The target is a FlgD/Vpr Ig-like domain-containing protein from a Gemmatimonadota bacterium, possibly just one domain of it.

Target sequence: MHANAPNPFNAETIISFDLPDAGEARLAVFNLAGQQVAQLIDRPLDAGHHTYRWNARTDDGRPLATGVYLYRLEALGMIRSGKRLLLR

The binder is a nanobody, numbered sequentially along its chain rather than by an antibody scheme.

Starting design: QVQLQESGGGTVQPGGSLKLSCSAAPETSLILDFMGWFRQAPGQEREFVAGIMVDDDATYYADSVKGRFTISRDNAMNAVYLQMNSVKAEDTAVYYCAAIFEDIDSSSEELYVYWGQGTQVTVSS

Backbone model:
């Protein structure tokens, strides 16, 4: 699972992934306690390469604290995960 | 199934030093990806202190501890250490070891997060 290079100093991150087929996709960010802090994608996507720019904020716009966050992509009956270290 | 064993907490005077230790006994299907330290003072959220990425040994620190704390790892023992120097009253907290493992045997790549039970560090003036 390697959606992005680990870059611990970005306030923003680009999350990239490939879908072999069109289908529903959900991309969410969690803290290490397992709580969802942001939902970035919850919609159908075409097959192909996708990028999403996340601004390191919760869904209500508050900046996230320094920490390690996990992103989780659910698509086509598969789950993929990655991590992003956020330093502020 | 992964157990984190922490040690090293205690009471220390301001300006003093303390070393925390944490080790993990991984399963054969799990690959260690990250180890680090978080802390929580009463009434506060758990906050990142320091971490190390296993694949390139890159280290990261919260601004509040940079220059005073040093994280290191023993590859042979899946262990991480936090050397706390020049401690301040603000460093008083329960310190938690955290580890992230990847399970490469599943049909999906999944990350597993494990926490230690925590060790109290008290900086008394």
């Amino acid at each position: 699972m390697h959606a992005n290079a680990p870059n611990p100093f970005n306030a923003e991150t680009i999350i990239s992934f490939d879908l072999p087929d069109a289908g529903e996709a959900r991309l969410a960010v969690f803290n290490l306690a397992g709580q969802q802090v942001a939902q970035l994608i919850d919609r159908p996507l075409d097959a192909g390469h996708h990028t999403y720019r996340w601004n390191a904020r919760t869904d209500d716009g508050r900046p996230l604290a320094t920490g390690v966050y996990l992103y989780r992509l659910e698509a086509l009956g598969m789950i993929r995960s990655g991590k992003r270290l956020l330093l502020r | 199934q992964v157990q984190l064993q922490e040690s090293g907490g205690g009471t220390v005077q301001p300006g003093g030093s303390l070393k925390l230790s944490c080790s993990a006994a991984p399963e054969t299907s799990l690959i260690l990806d990250f180890m680090g330290w978080f802390r929580q003072a009463p009434g506060q959220e758990r906050e990142f202190v320091a971490g190390i990425m296993v694949d390139d040994d890159a280290t990261y620190y919260a601004d509040s501890v940079k220059g005073r704390f040093t994280i290191s790892r023993d590859n042979a023992m899946n262990a991480v250490y936090l050397q706390m120097n020049s401690v301040k009253a603000e460093d008083t907290a329960v310190y938690y070891c955290a580890a992230i493992f990847e399970d490469i045997d599943s049909s999906s790549e999944e990350l597993y997060v494990y926490w230690g039970q925590g060790t109290q560090v008290t900086v008394s003036s």

The site on the target includes the strand residues Gly67, Val68, Leu70, Arg72, Met78 to Lys83 and Leu85, bordered by loop residues such as Pro6, Pro8, Leu32 and Leu87. All structures and binding outcomes here are predicted, not measured. Each mutant is compared with the parent sequence, meaning the best design up to that point.

## Substitutions in CDR1 and CDR3

Does Phe34Gly + Ser108Thr + Glu110Gly + Val113Phe compromise recognition of the target? Yes, predicted recognition is compromised, and the parent stays. In the parent, the binder's Phe34, Ser108 and Val113 rest against the target's Val68, Ile79 and Leu32 respectively, while Glu110 grazes Ser81. The mutant has no reliable pose. Losing one ring and adding another could each disturb packing, but the four effects cannot be separated.

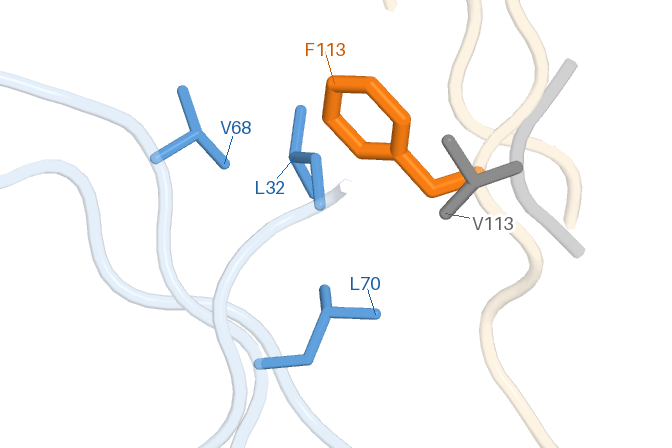
Val113Phe, with the mutant laid onto the parent's pose near Leu32, Val68 and Leu70, shows the old side chain in gray, the new in orange and target residues in blue. Only one of the repeated predictions is pictured each time, with dashes for its possible hydrogen bonds; the text goes by what most predictions agree on, which may be fewer bonds.

## Leucine at 113

Does Val113Leu lose or gain affinity relative to the parent sequence? It is predicted to lose affinity and is dropped. Val113 in CDR3 touches the target's Leu32, whereas the mutant cannot be placed confidently. Leucine is also hydrophobic, so its extra length or different branching may be the difficulty.

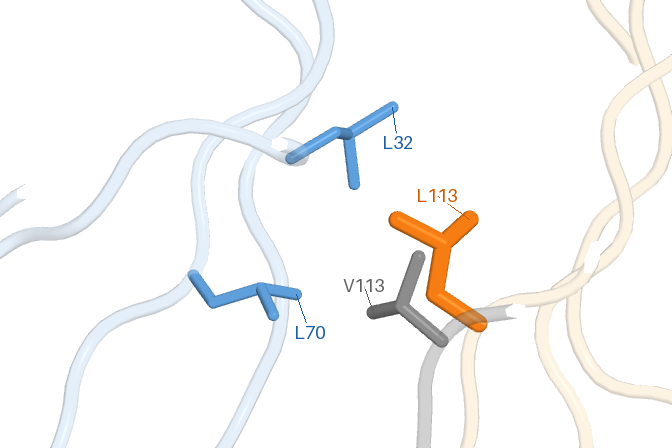
Val113Leu beside the target's Leu32 and Leu70.

## Glutamate at 53

Does Met53Glu reduce the binder's affinity for the target? No, predicted affinity seems to increase, and this mutant becomes the parent. Met53 in CDR2 lies against the target's Lys83 and Leu85. Glutamate trades that packing for a salt bridge with Lys83, which already pairs with the binder's Asp33. Charge complementarity probably helps, as may a new backbone hydrogen bond between the binder's Glu109 and the target's Ser81.

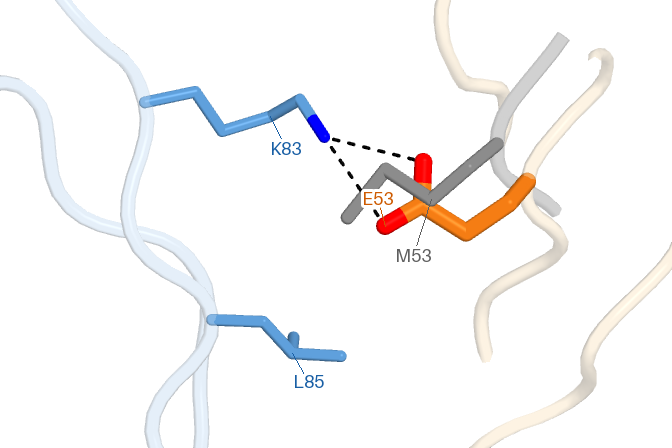
Met53Glu beside the target's Lys83 and Leu85.

## Tyrosine at 113

Does Val113Tyr compromise recognition? Yes, predicted recognition suffers greatly, so valine stays. Its contact with the target's Leu32 gives way to an uncertain pose. Together with the leucine result, this suggests little room for a larger side chain.

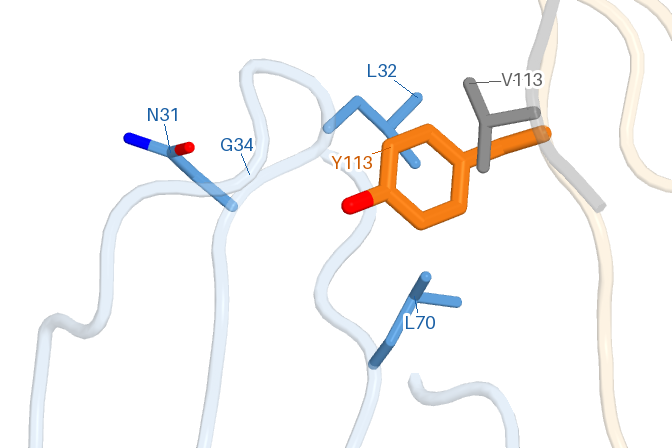
Val113Tyr near the target's Asn31, Leu32, Gly34 and Leu70.

## Phenylalanine at 110

Which way does Glu110Phe move affinity? The prediction is neither gain nor loss, and the parent stays. Glu110 in CDR3 only brushes the target's Ile79 and Ser81. Phenylalanine settles against Ile79, a reasonable hydrophobic pairing that brings no evident advantage.

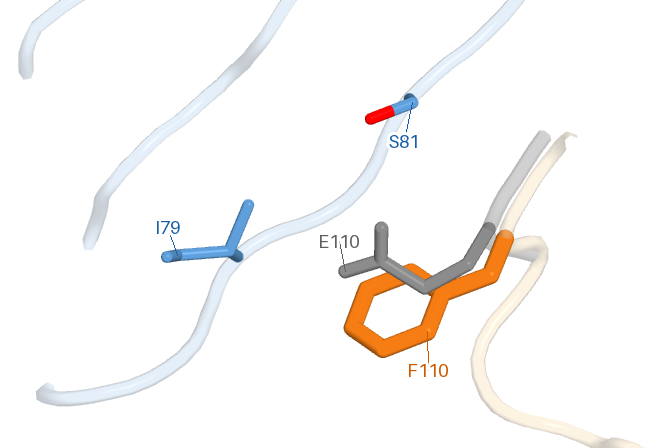
Glu110Phe beside the target's Ile79 and Ser81.

## Tyrosine at 53

Does Glu53Tyr reduce affinity? Yes, computed affinity seems to decrease, and glutamate is kept. Tyrosine cannot form the salt bridge with the target's Lys83, and no dependable pose emerges. Both uncharged residues seen here fare worse than glutamate, which suggests that the charge matters.

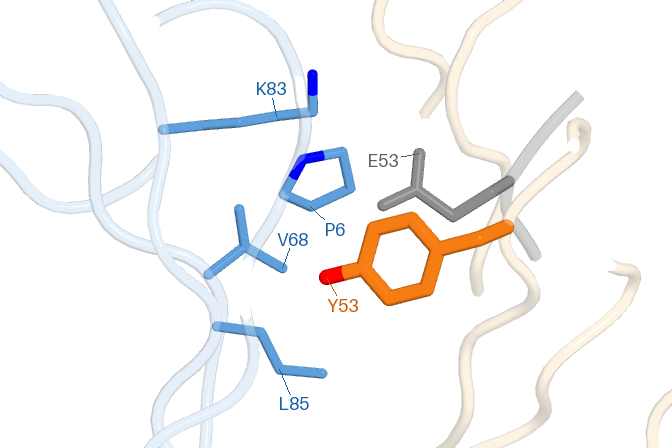
Glu53Tyr near the target's Pro6, Val68, Lys83 and Leu85.

## Positions 60, 109 and 113

Does Tyr60Glu + Glu109Gln + Val113Pro compromise recognition? No, predicted recognition is about the same, and the parent is retained.

The binder does, however, sit differently. In the parent, Tyr60 touches the target's Leu85, Glu109 pairs with Arg80 and the Ser81 backbone, and Val113 meets Leu32. In the mutant, Glu60 contacts Leu32 and Val68 and forms a salt bridge with Arg84. Gln109 skims Arg26, Phe30, Arg72 and Glu74, and Pro113 has no consistent partner. This says little about what the original pose tolerates.

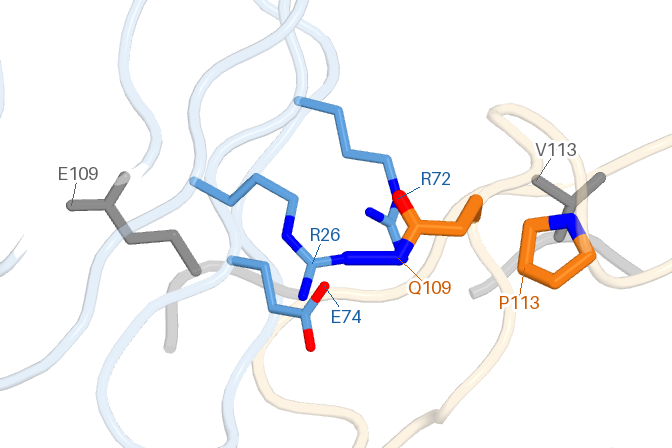
Glu109Gln + Val113Pro, with the old binder laid onto the new pose, near the target's Arg26, Arg72 and Glu74.

## Positions 54, 107 and 112

Does Val54Ala + Ser107Gly + Tyr112Leu lose or gain affinity? It is predicted to gain, and all three substitutions are carried forward. None of these CDR2 and CDR3 positions touches the target consistently before or after, so contacts do not explain the gain. An effect on loop shape is possible.

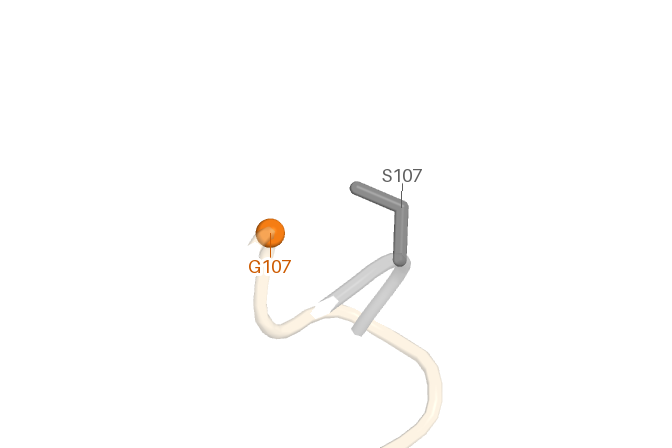
Ser107Gly, with no target residue close enough to be drawn.

## Isoleucine at 111

Does Leu111Ile reduce affinity? Yes, modelled affinity seems to decrease, and leucine stays. Leu111 in CDR3 lies across the target's Ser81, Gly82 and Lys83. Isoleucine keeps the first two contacts but loses Lys83. Branching closer to the backbone probably makes it a poorer fit along this strand.

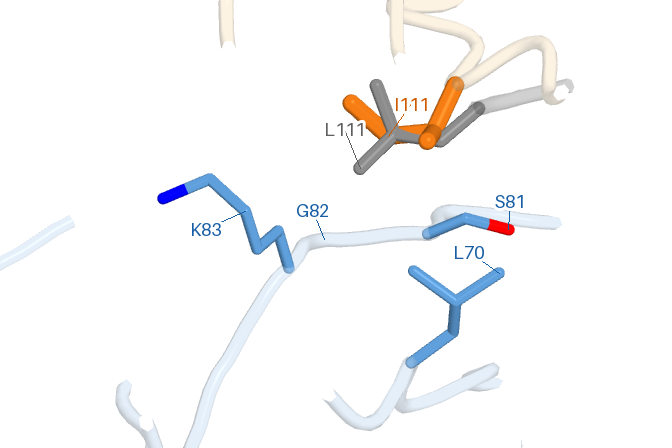
Leu111Ile near the target's Leu70, Ser81, Gly82 and Lys83.

## Serine at 33

Does Asp33Ser compromise recognition? No, predicted recognition is essentially unaffected, and the parent keeps aspartate. In CDR1, the salt bridge to the target's Lys83 becomes a hydrogen bond. A neutral polar partner may suffice because the binder's Glu53 still supplies a negative charge.

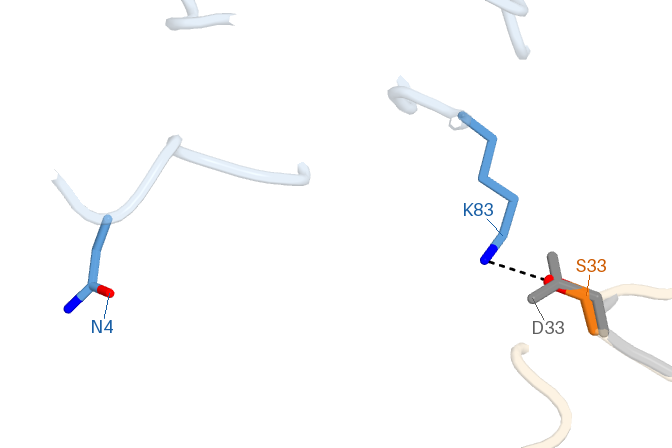
Asp33Ser beside the target's Asn4 and Lys83.

## Substitutions across three loops

How does Phe34Tyr + Tyr60Trp + Ser108Gly + Leu111Gln affect affinity? It brings a large predicted loss and is discarded. In the parent, Phe34 contacts the target's Val68 and Lys83, Tyr60 covers Leu85 and Leu87, Ser108 meets Ile79, and Leu111 spans Ser81 to Lys83. The mutant has no trustworthy pose. Changing size or polarity at four packing positions may be too disruptive, though none can be singled out.

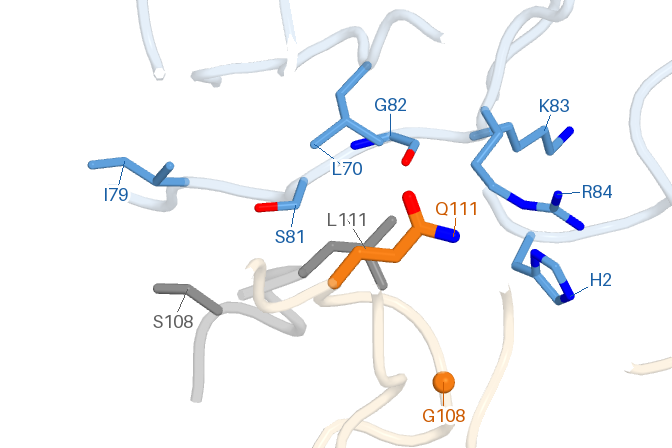
Leu111Gln + Ser108Gly near target residues including Leu70, Ile79, Ser81 and Lys83.

## Methionine at 100

Does Ile100Met reduce affinity? Yes, predicted affinity seems to decrease, so isoleucine stays. Ile100 in CDR3 touches the target's Leu32, and methionine additionally reaches Val68, Leu70 and Lys83. However, the binder's Leu111 loses Ser81, and its Val113 loses Leu32. The longer side chain may make its contacts at its neighbors' expense.

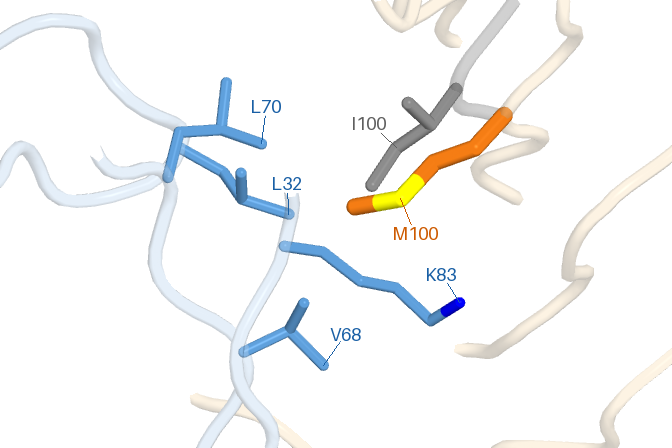
Ile100Met among the target's Leu32, Val68, Leu70 and Lys83.

## Valine at 100

Does Ile100Val compromise recognition? Yes, predicted recognition is severely compromised, and the parent stays. Valine is just one carbon smaller than the isoleucine that touches the target's Leu32, yet the pose becomes uncertain. Since methionine also fares worse, this spot appears to need a close match in size and shape.

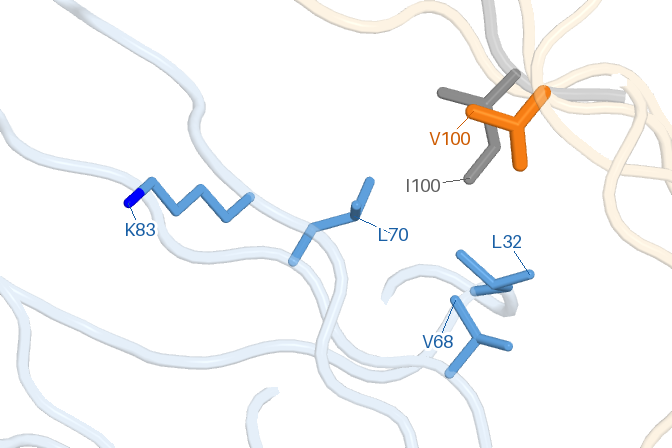
Ile100Val near the target's Leu32, Val68, Leu70 and Lys83.

## Valine at 34

Does Phe34Val lose or gain affinity? It is predicted to lose a great deal and is dropped. The CDR1 ring rests on the target's Val68 and Lys83, and without it no convincing pose is found. Valine is probably too small to cover both Val68 and the hydrocarbon part of the lysine.

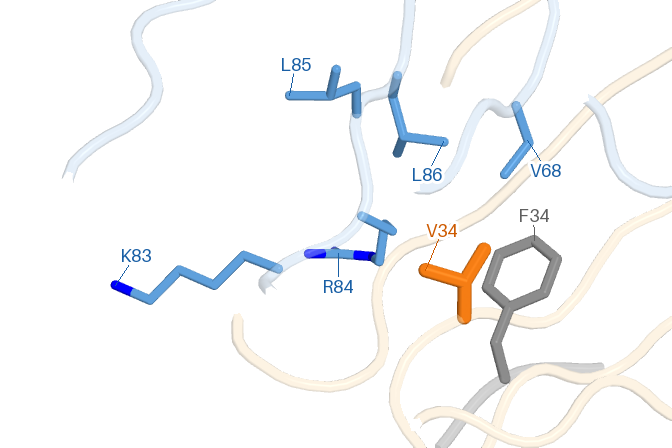
Phe34Val near the target's Val68 and Lys83 to Leu86.

## Substitutions in CDR2 and CDR3

Does Ala58Thr + Thr59Pro + Ser106Glu + Ser108Arg reduce affinity? No, predicted affinity seems to increase, and all four enter the parent sequence.

Positions 58, 59 and 106 have no lasting target contact in either design, and Arg108 lies against the target's Ile79 as serine does. Elsewhere, the binder's Gly107 and Glu109 gain backbone hydrogen bonds with Ile79, and its framework Phe48 reaches Leu85. Better pairing of CDR3 with the target strand may explain the gain, but no single substitution can be credited.

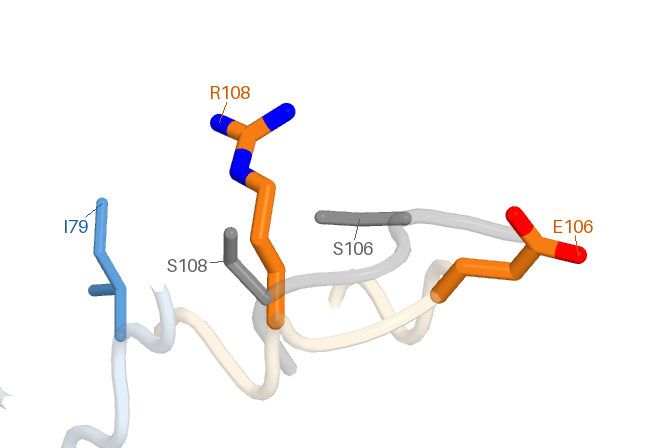
Ser108Arg + Ser106Glu, with the target's Ile79.

## Valine at 108

Does Arg108Val compromise recognition? No, predicted recognition holds about level, and arginine stays. Valine also touches the target's Ile79, although the binder's Glu110 loses its contact there. Arginine's charge therefore appears unnecessary for the preceding gain.

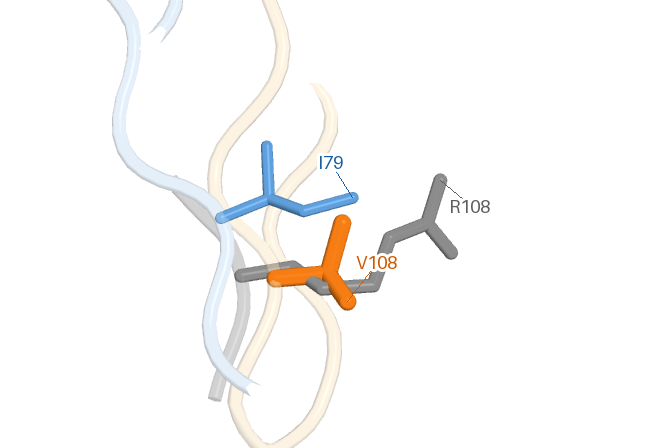
Arg108Val beside the target's Ile79.

## Positions 102, 107 and 111

What does Glu102Asp + Gly107Leu + Leu111Thr do to affinity? Predicted affinity falls sharply, and the parent is kept.

Position 102 makes no regular target contact in either form, and Leu107 preserves the backbone bond to the target's Ile79. Leu111 contacts Leu70 and Ser81 to Lys83. Threonine keeps Leu70 and Ser81 and adds hydrogen bonds to Ser81 and Gly82, but no longer packs against Gly82 or Lys83. The binder's Asp33 gains packing against Lys83, while Phe48 loses Leu85 and Tyr60 loses Pro8. The new hydrogen bonds may not repay the lost packing, though threonine's role is not isolated.

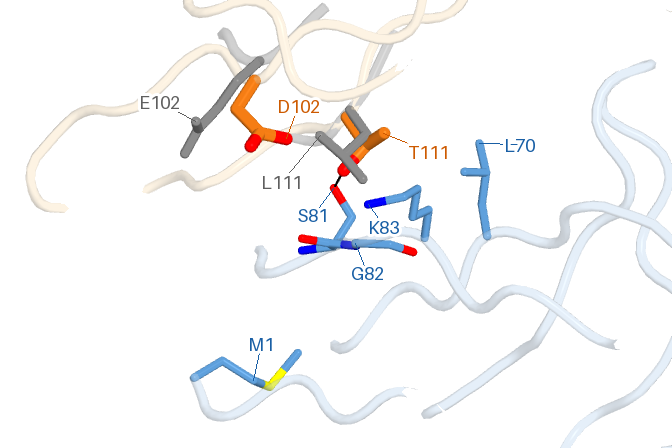
Leu111Thr + Glu102Asp near target residues including Leu70, Ser81, Gly82 and Lys83.

## Arginine at 28

Does Thr28Arg reduce affinity? No, computed affinity seems to increase, and the substitution is kept. Neither residue at this CDR1 position holds a contact with the target. The binder's Arg108 also comes close to the target's Arg72, a pairing of like charges that would normally repel. The contacts leave this improvement unexplained.

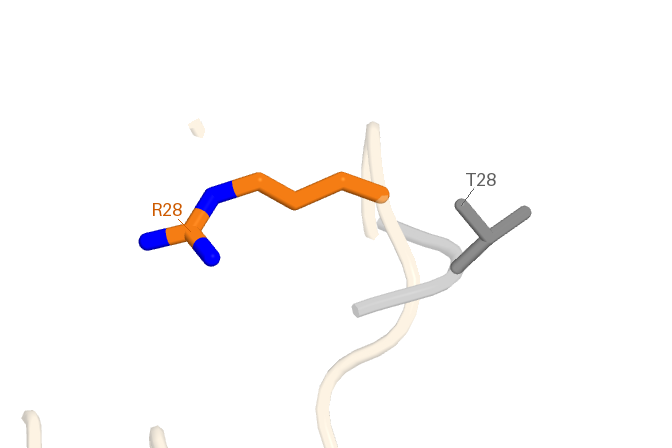
Thr28Arg, with the old binder laid onto the new pose and no target residue near enough to be drawn.

## What the predictions favor

The best design carries Thr28Arg + Met53Glu + Val54Ala + Ala58Thr + Thr59Pro + Ser106Glu + Ser107Gly + Ser108Arg + Tyr112Leu. It is predicted to bind far better than the start, with moderate confidence in the modelled interface.

Final design: QVQLQESGGGTVQPGGSLKLSCSAAPERSLILDFMGWFRQAPGQEREFVAGIEADDDTPYYADSVKGRFTISRDNAMNAVYLQMNSVKAEDTAVYYCAAIFEDIDEGREELLVYWGQGTQVTVSS

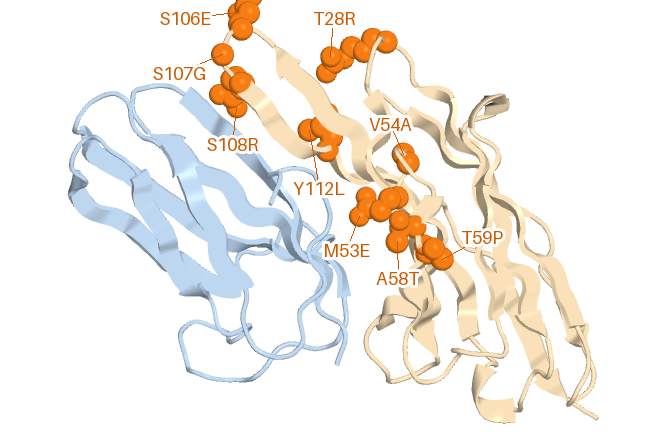
The final complex, with the target pale blue, the binder pale orange and side chains that differ from the start as orange spheres.

The predictions favor closely fitted hydrophobic side chains on the binder: Phe34 against the target's Val68 and Lys83, Leu111 over Leu70 and Ser81 to Lys83, and Ile100 and Val113 by Leu32. The binder's Phe38 and Trp115 also meet Leu32, and its Phe48 and Tyr60 cover Leu85 and Leu87, although none of these four is tested alone.

Opposite the target's Lys83, the predictions favor glutamate at binder position 53, with aspartate or serine at 33. They also appear to favor backbone pairing of CDR3, through Glu109, with the target's Ile79 and Ser81. Position 108 accepts arginine or valine. Position 110 tolerates phenylalanine in an earlier parent, although its glutamate forms a salt bridge with the target's Arg72 in the final design.

The predictions argue against shrinking Phe34, enlarging Val113, removing the charge at 53, or replacing Ile100 or Leu111 even with similar residues. At this site, additional contacts seem to be worth little if they disturb the packing already in place.